Target: Extradiol ring-cleavage dioxygenase LigAB LigA subunit domain-containing protein, from Acidobacteriota

Target sequence: MSQRSVEQVIGRLATDEDFRRRFEAEREAVLQELIASGLPLTPVETRAILDLDFTACRRFARCIDARLQKISLRKFIQRRNDK

Starting nanobody (VHH): QVQLQESGGGLVQAGGSLRLSCTASGRSLRNYALGWFRQAPGKDREFVAAIRWSSGSTDNAGSVKGRFTISRDNAKNTVYLQMNSLKPEDTAVYYCAAWFLVYGNSAENVLYWGQGTQVTVSS

Computed backbone of the complex, before any changes:
């Protein structure tokens, strides 16, 4: 179901900092890899995701409780250095 | 947001030639196929030709093979369709289009369309 695929992309944008950073830098490549790996996105859905406002995506991600966030390599290294 | 703007359409006599241009802007074309579709009155949009931006490889519909050539200018972010030996059945609105390489060359797979340019071939 392509709607579930859209939810997966939006959810990753909200909770996965490494995915957000890669999406900002090379969103076409990211989406092509997902489609090639079997994530069923229609062209209409794909165009909508490509045209997302990344500033809005970052603001929304900040609303999500940190405990729901996926741990990134950068934050893992920072936590180790802080301790 | 890839914006596509076509130019070069017009009226031409059968056997004549036209060159269509399509300039793309907004984001890198690296991951896209760019190309042309056409729509004659009362018909569906049909694939004409495509070029994979990164490799430069091309594909043409059988109906235009040997008559139309697609090419690109990387520096200008521009794709060209050279149309030779034009026939009245080539009369259509020609649309520039962009889509991902992982999709096939079908109108339903197109991510971005231009506004279209009319090509009319008189007998």
């Amino acid at each position: 179901m392509s709607q579930r695929s859209v939810e997966q992309v939006i959810g990753r944008l909200a909770t996965d900092e490494d995915f957000r950073r890669r999406f900002e830098a090379e969103r076409e490549a990211v989406l092509q890899e997902l489609i090639a790996s079997g994530l069923p996105l229609t062209p209409v859905e794909t165009r909508a995701i490509l045209d997302l406002d990344f500033t809005a995506c970052r603001r929304f991600a900040r609303c999500i409780d940190a405990r729901l966030q996926k741990i990134s390599l950068r934050k893992f290294i920072q936590r180790r250095n802080d301790k | 947001q890839v914006q596509l703007q076509e130019s070069g359409g017009g009226l031409v006599q059968a056997g004549g030639s036209l060159r269509l241009s399509c300039t793309a802007s907004g984001r890198s074309l690296r991951n896209y196929a760019l190309g042309w579709f056409r729509q004659a009155p009362g018909k569906d949009r049909e694939f004409v030709a495509a070029i994979r931006w990164s490799s430069g490889s091309t594909d043409n519909a059988g109906s235009v093979k040997g008559r139309f050539t697609i090419s690109r200018d990387n520096a200008k972010n521009t794709v060209y369709l050279q149309m030779n030996s034009l026939k009245p059945e080539d009369t259509a609105v020609y649309y520039c289009a962009a889509w991902f390489l992982v999709y096939g060359n079908s109108a339903e797979n197109v991510l971005y369309w231009g506004q279209g340019t009319q090509v009319t071939v008189s007998s």

Every effect described here rests on how a structure prediction model scores the interface, so structures and outcomes alike are computed, not measured. Residues are numbered sequentially along each chain, not by an antibody scheme.

## Variant 1: Y32R/F100Q/Y103D

What happens when three aromatic residues of the binder, Tyr32 in CDR1 and Phe100 and Tyr103 in CDR3, become Arg, Gln and Asp? The calculation strongly disfavors the change, and the starting design remains the incumbent. There, Phe100 packs against the target's Glu28, Leu31, Gln32, Ile35, Thr46 and Leu50, while Tyr32 and Tyr103 combine packing with hydrogen bonds. The variant has no reliable placement, so its own contacts cannot be read. Polar Gln probably suits the greasy patch around Leu31, Ile35 and Leu50 less well than Phe, though the three mutations are not separated.

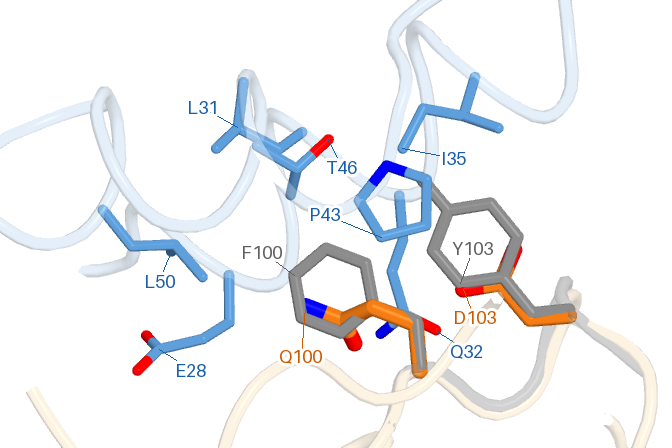
F100Q and Y103D laid onto the earlier design's pose, near target residues Phe100 faces such as Leu31, Ile35 and Leu50; old side chains are gray, new ones orange and target residues blue. The close-ups each come from a single predicted structure, whose polar contacts are dashed; a bond that most other predictions lack is treated as absent in the text.

## Variant 2: V102I/Y103G/V110A/L111I

Can CDR3 of the starting design be reshaped with four mutations, V102I, Y103G, V110A and L111I? This is predicted to be strongly deleterious, and the incumbent stays. In it, Val102 packs on the target's Ile35 and Ala36, Tyr103 packs on Ile35 and Pro43 and bonds to Thr46 and the backbone of Leu41, and Leu111 packs on Pro43 and Thr46. Val110 only grazes Pro43. The new arrangement is too uncertain to interpret. Gly103 has no side chain to replace what Tyr offered, which may contribute, but the contacts do not say which mutation matters most.

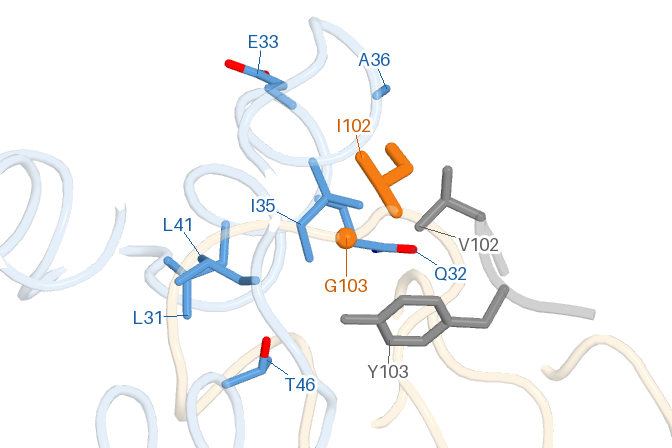
V102I and Y103G laid onto the earlier design's pose, with target residues including Gln32, Ile35, Ala36 and Thr46.

## Variant 3: R27L/N31E/Y32F/N109R

How does the incumbent respond to three CDR1 mutations, R27L, N31E and Y32F, together with N109R in CDR3? The combination is predicted to be neutral, and it is not carried forward. Leu27 gives up Arg27's salt bridges with the target's Glu28 and Asp51, and Phe32 keeps the packing on Glu28 but not Tyr32's hydrogen bond. Glu31 now packs on Glu28 and Ala29, with a side-chain hydrogen bond to Gln32 in place of Asn31's backbone one. Arg109 makes only slight contact with Leu41. Gains and losses may roughly cancel.

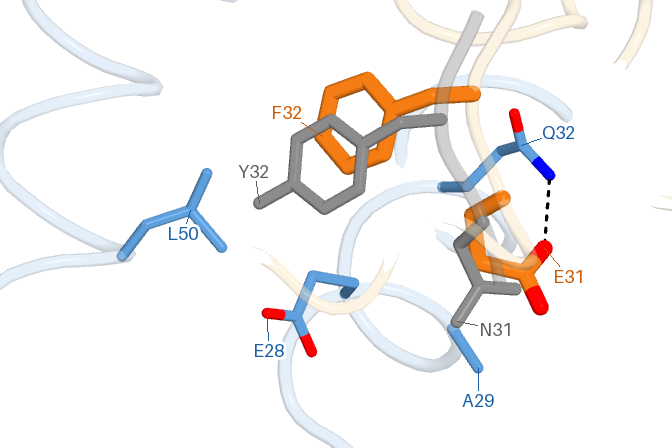
N31E and Y32F beside the target's Glu28, Ala29, Gln32 and Leu50.

## Variant 4: F100M/V110S

Would a flexible, unbranched side chain do at position 100 of CDR3, with V110S alongside it? The calculation disfavors F100M/V110S by a wide margin, so the incumbent is unchanged. Phe100 is its broadest contact, touching six target residues from Glu28 to Leu50, whereas Val110 merely brushes Pro43. No dependable pose emerges for the variant. Met is greasy too, so the likelier loss is Phe's flat aromatic ring, but V110S cannot be excluded.

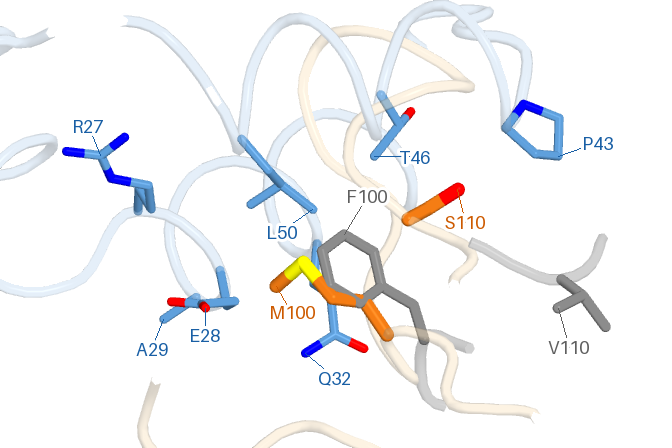
F100M and V110S laid onto the earlier design's pose, with target residues including Glu28, Gln32, Pro43, Thr46 and Leu50.

## Variant 5: Y32L/F100L/Y103G

What if Leu replaces both Tyr32 in CDR1 and Phe100 in CDR3, while Tyr103 becomes Gly? The result is predicted to be deleterious, though less severely than the previous variant, and the incumbent holds. All three original residues pack on the target, and both Tyr side chains also form hydrogen bonds. Where the replacements settle is unclear. A plausible reading is that Leu and Gly offer less surface than the rings they replace, with the blame shared in unknown proportions.

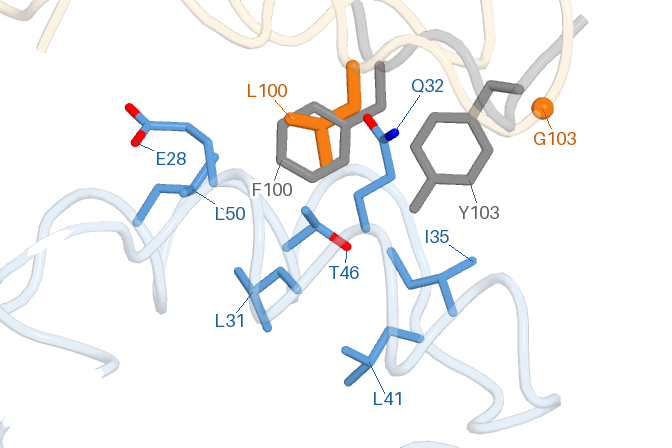
F100L and Y103G near the target's Glu28, Leu31, Gln32, Ile35, Leu41, Thr46 and Leu50.

## Variant 6: Y103F/E108M/N109I

Does Tyr103 need its hydroxyl, if Y103F is tried with two further CDR3 mutations, E108M and N109I? The combination is disfavored by the calculation, and the incumbent is retained, but the question stays open. Phe keeps the ring while losing the group behind Tyr103's side-chain hydrogen bonds to Thr46 and the backbone of Leu41. Glu108 and Asn109 only skim Pro43 on the target. With no trustworthy pose, the effect of the lost hydroxyl cannot be told apart from that of placing two greasy residues nearby.

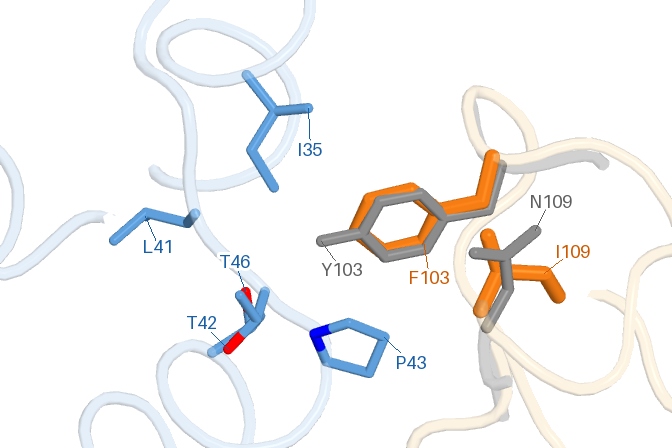
Y103F and N109I near the target's Ile35, Leu41, Thr42, Pro43 and Thr46.

## Variant 7: N31Q/Y103L/L111Y

What follows when N31Q in CDR1 joins Y103L and L111Y in CDR3? The calculation calls it neutral, leaving the incumbent in place. The binder sits differently on the target, so this is more than a local swap. Leu103 packs on Thr46, Arg47 and Leu50 instead of Ile35 and Pro43; Tyr111 packs on Arg47 and Asp51 and bonds to Asp51; Gln31 makes only light contacts. The new CDR3 contacts may compensate for the old ones.

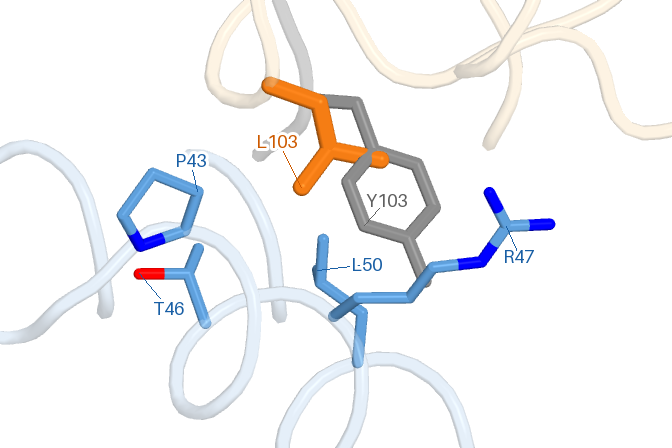
Y103L near the target's Pro43, Thr46, Arg47 and Leu50, with the old binder laid onto the new pose.

## Variant 8: R27I/E108M

Can Arg27 of CDR1 become Ile while Glu108 of CDR3 becomes Met? R27I/E108M is predicted to be strongly deleterious, and the incumbent survives. Arg27 has salt bridges with the target's Glu28 and Asp51, although it also lies near the like-charged Arg27 of the target. Ile cannot form those bridges. Yet R27L removes the same charge within a neutral variant, so charge loss alone is an unlikely explanation. Glu108 has little contact to lose, and the uncertain pose does not resolve the matter.

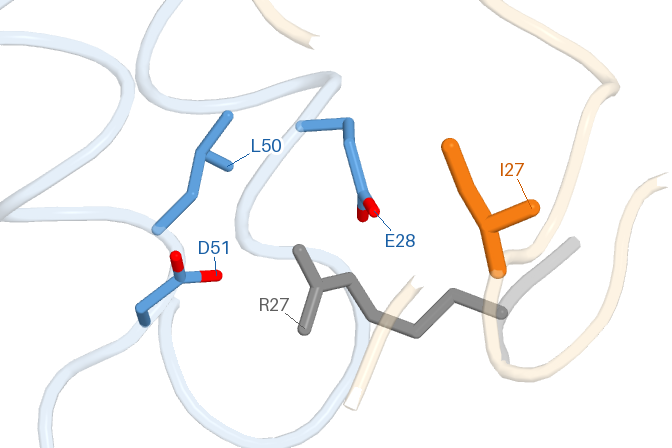
R27I laid onto the earlier design's pose, near the target's Glu28, Leu50 and Asp51.

## Variant 9: S28A/N31D

What do two small CDR1 mutations, S28A and N31D, do to the starting design? They are favored by the calculation, and both are carried forward in a new incumbent. Ala28, like Ser28, hardly meets the target's Glu28. Asp31 packs on Glu28 and Ala29 and keeps the backbone hydrogen bond to Gln32, despite placing a negative charge near Glu28. Tyr103 also gains a bond to the backbone of Thr42, while Phe100 loses its packing on Leu31 and Ile35. These mixed shifts do not clearly explain the gain.

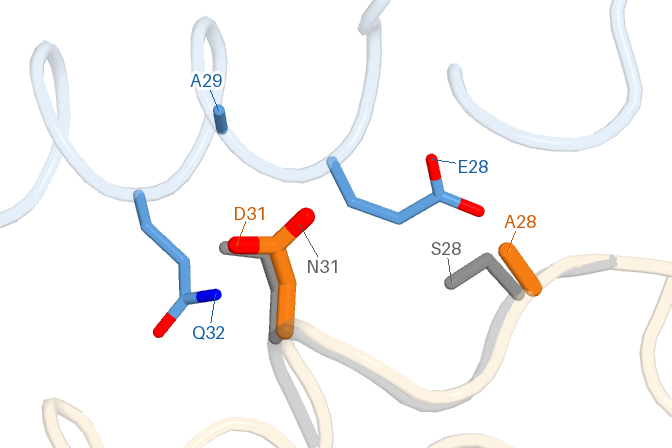
S28A and N31D beside the target's Glu28, Ala29 and Gln32.

## Variant 10: A33R/Y103L/S106N

How does the new incumbent take A33R in CDR1 with Y103L and S106N in CDR3? The trio is predicted to be beneficial and becomes the incumbent. This is surprising from the contacts: Tyr103 packs on four target residues and forms several hydrogen bonds, whereas Leu103 only just reaches Ile35. Positions 33 and 106 have no steady contact before or after. Phe100, however, regains Leu31 and Ile35. Leu may suit this greasy neighborhood, but the contacts leave the size of its contribution unsettled.

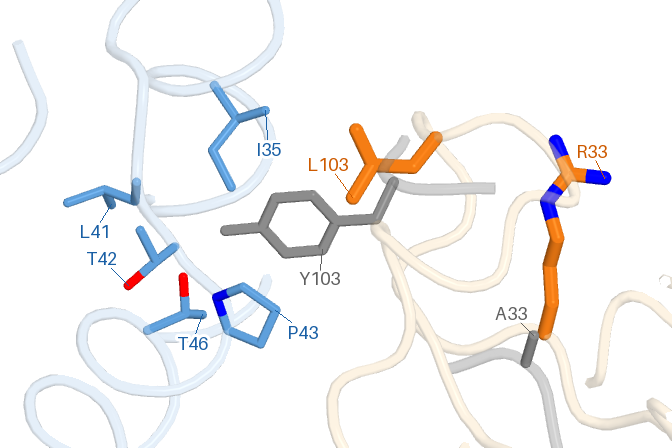
A33R and Y103L, with the target's Ile35, Leu41, Thr42, Pro43 and Thr46.

## Variant 11: D31S/L111D

What if Asp31 in CDR1 becomes Ser and Leu111 in CDR3 becomes Asp? The calculation strongly disfavors this pair, so the incumbent remains. Asp31 packs on the target's Glu28 and bonds to Gln32; Leu111 packs on Pro43 and Thr46 and makes a backbone hydrogen bond to Arg47. The variant's pose cannot be trusted. A charged Asp is probably a poor substitute for greasy Leu against Pro43, though D31S may also contribute.

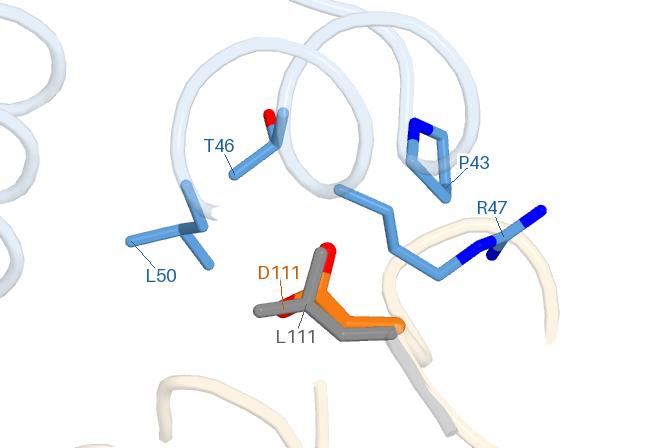
L111D laid onto the earlier design's pose, near the target's Pro43, Thr46, Arg47 and Leu50.

## Variant 12: D31N/L34I/S55D/G104P

Does returning position 31 to Asn help, when D31N comes with L34I in CDR1, S55D in CDR2 and G104P in CDR3? The set is predicted to be beneficial, and all four mutations enter the incumbent. Asn31 keeps its packing on the target's Glu28 and bonds to Gln32 through both backbone and side chain. Removing a negative charge beside Glu28 may help, but Asp31 itself arrived in a favored variant, so the evidence is mixed. The other three positions lack steady target contacts, and their share is unknown.

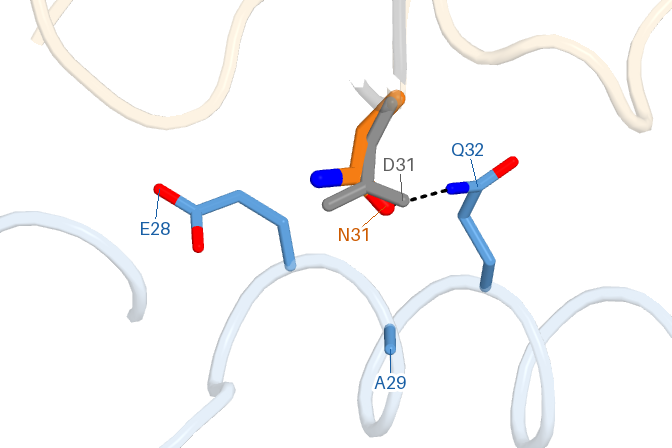
D31N beside the target's Glu28, Ala29 and Gln32.

## Variant 13: F100Y/L111V

Could CDR3 accept two conservative mutations, F100Y and L111V? They are predicted to be strongly deleterious together, and the incumbent stands. Phe100 packs on the target's Glu28, Leu31, Gln32, Ile35 and Thr46, and Leu111 on Pro43, Thr46 and Arg47. The replacements have no confident placement. Tyr's added polar hydroxyl may sit badly near Leu31 and Ile35, and Val is smaller than Leu; either could matter.

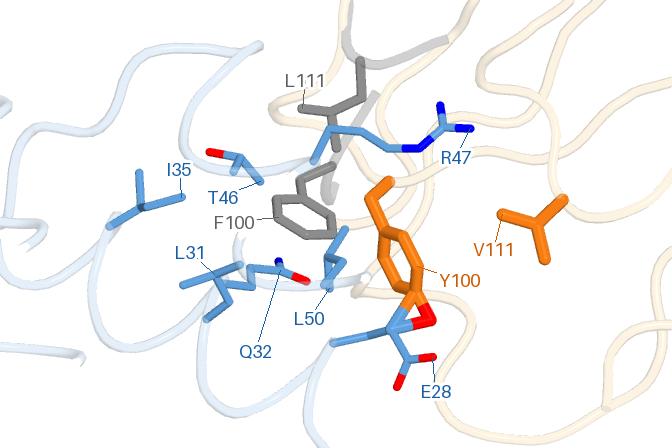
F100Y and L111V, with target residues including Leu31, Ile35, Thr46, Arg47 and Leu50.

## Variant 14: Y32G/F100L/L103Y

Can Tyr return to position 103 if Y32G and F100L come with L103Y? The calculation disfavors the combination heavily, and the incumbent is kept. Tyr103 does recover packing on the target's Pro43 and hydrogen bonds to Thr46 and the backbones of Leu41 and Thr42. But Gly32 loses its steady contact with Glu28, and Leu100 packs on Glu28 alone, where Phe100 reached five residues. The smaller side chains at 32 and 100 probably cost more than Tyr103 restores.

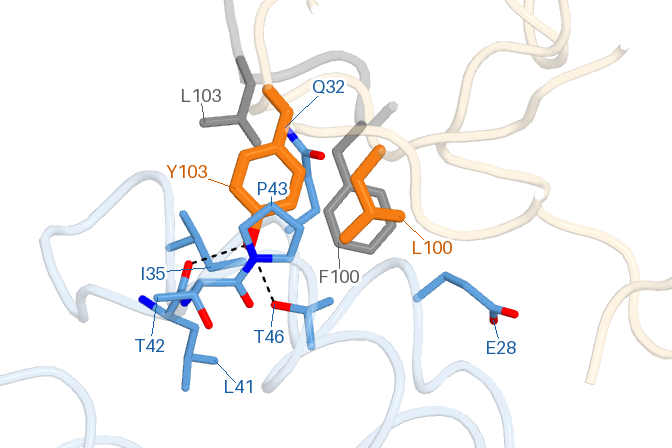
F100L and L103Y near target residues including Glu28, Gln32, Ile35, Pro43 and Thr46.

## Variant 15: N31G/N109P/V110A/L111Y

What is the effect of N31G in CDR1 with N109P, V110A and L111Y in CDR3? The four are strongly deleterious by prediction, so the incumbent persists. Asn31 packs on the target's Glu28 and bonds to Gln32, and Gly cannot supply the side-chain part of that. Leu111 packs on Pro43, Thr46 and Arg47, while positions 109 and 110 contribute little. L111Y also appears in a neutral variant with a different pose, so Tyr there is not clearly the culprit.

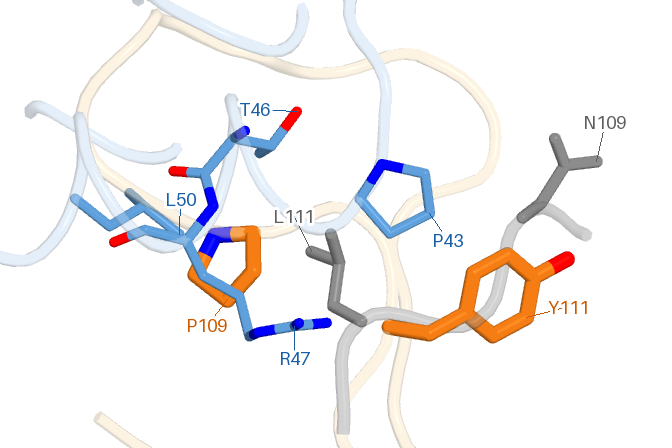
N109P and L111Y laid onto the earlier design's pose, near the target's Pro43, Thr46, Arg47 and Leu50.

## Variant 16: F100W/L103I/N109S/Y112S

Would a larger aromatic at position 100 work, in a CDR3 variant combining F100W, L103I, N109S and Y112S? The calculation again finds a large loss, and the incumbent is unchanged. Phe100 and Leu103 both pack on the target's Ile35, and Tyr112 packs on Arg47, a contact that small Ser is unlikely to replace. Trp may be too bulky for Phe's place, but without a clear pose the four effects cannot be separated.

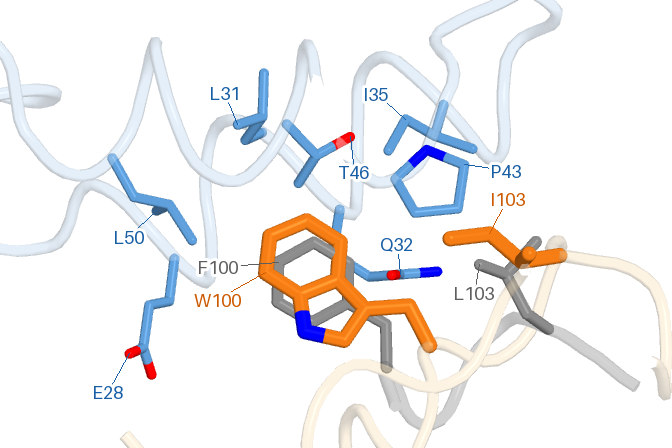
F100W and L103I near the target's Glu28, Leu31, Gln32, Ile35, Pro43, Thr46 and Leu50.

## The final design and its lessons

Which design comes out best overall? It is the incumbent set by D31N/L34I/S55D/G104P, predicted to be far better than the start, with a moderately confident interface. It differs from the start by S28A, A33R, L34I, S55D, Y103L, G104P and S106N; position 31 is Asn again.

Final design: QVQLQESGGGLVQAGGSLRLSCTASGRALRNYRIGWFRQAPGKDREFVAAIRWSDGSTDNAGSVKGRFTISRDNAKNTVYLQMNSLKPEDTAVYYCAAWFLVLPNNAENVLYWGQGTQVTVSS

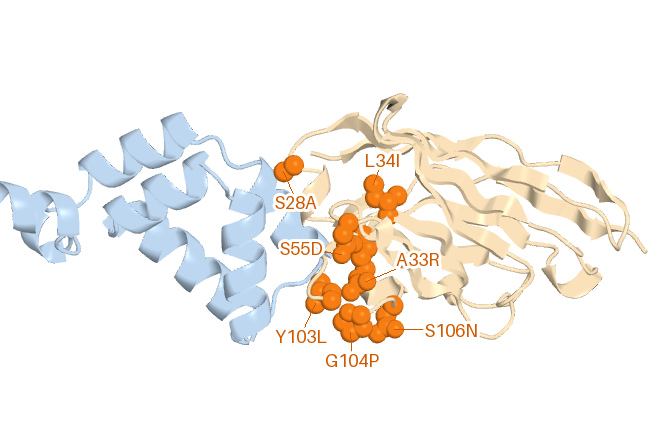
The whole final complex, with the target pale blue, the binder pale orange and the side chains that differ from the start shown as orange spheres.

What does this target want from a binder? The predictions favor a greasy, aromatic anchor at position 100, facing Leu31, Ile35 and Thr46: every variant replacing Phe there, whether with Gln, Met, Leu, Tyr or Trp, is disfavored, though always alongside other mutations. At 111, Leu suits Pro43, Thr46 and Arg47; Ile, Val and Asp appear only in losing combinations, and Tyr has a mixed record.

What about the rest? At 103, Leu is favored in one combination and neutral in another, despite modest contacts, while Gly, Asp, Phe and Ile appear only in disfavored ones. At 31, a small polar residue that can bond to Gln32 looks suitable; Asn and Asp both feature in favored variants. At 32, an aromatic ring against Glu28 seems preferable, since Phe is tolerated but Arg, Leu and Gly accompany losses. Arg27 can pair with Glu28, yet its importance is unsettled. The safest course the predictions suggest is to keep Phe100 and Leu111, and to avoid polar or undersized replacements there.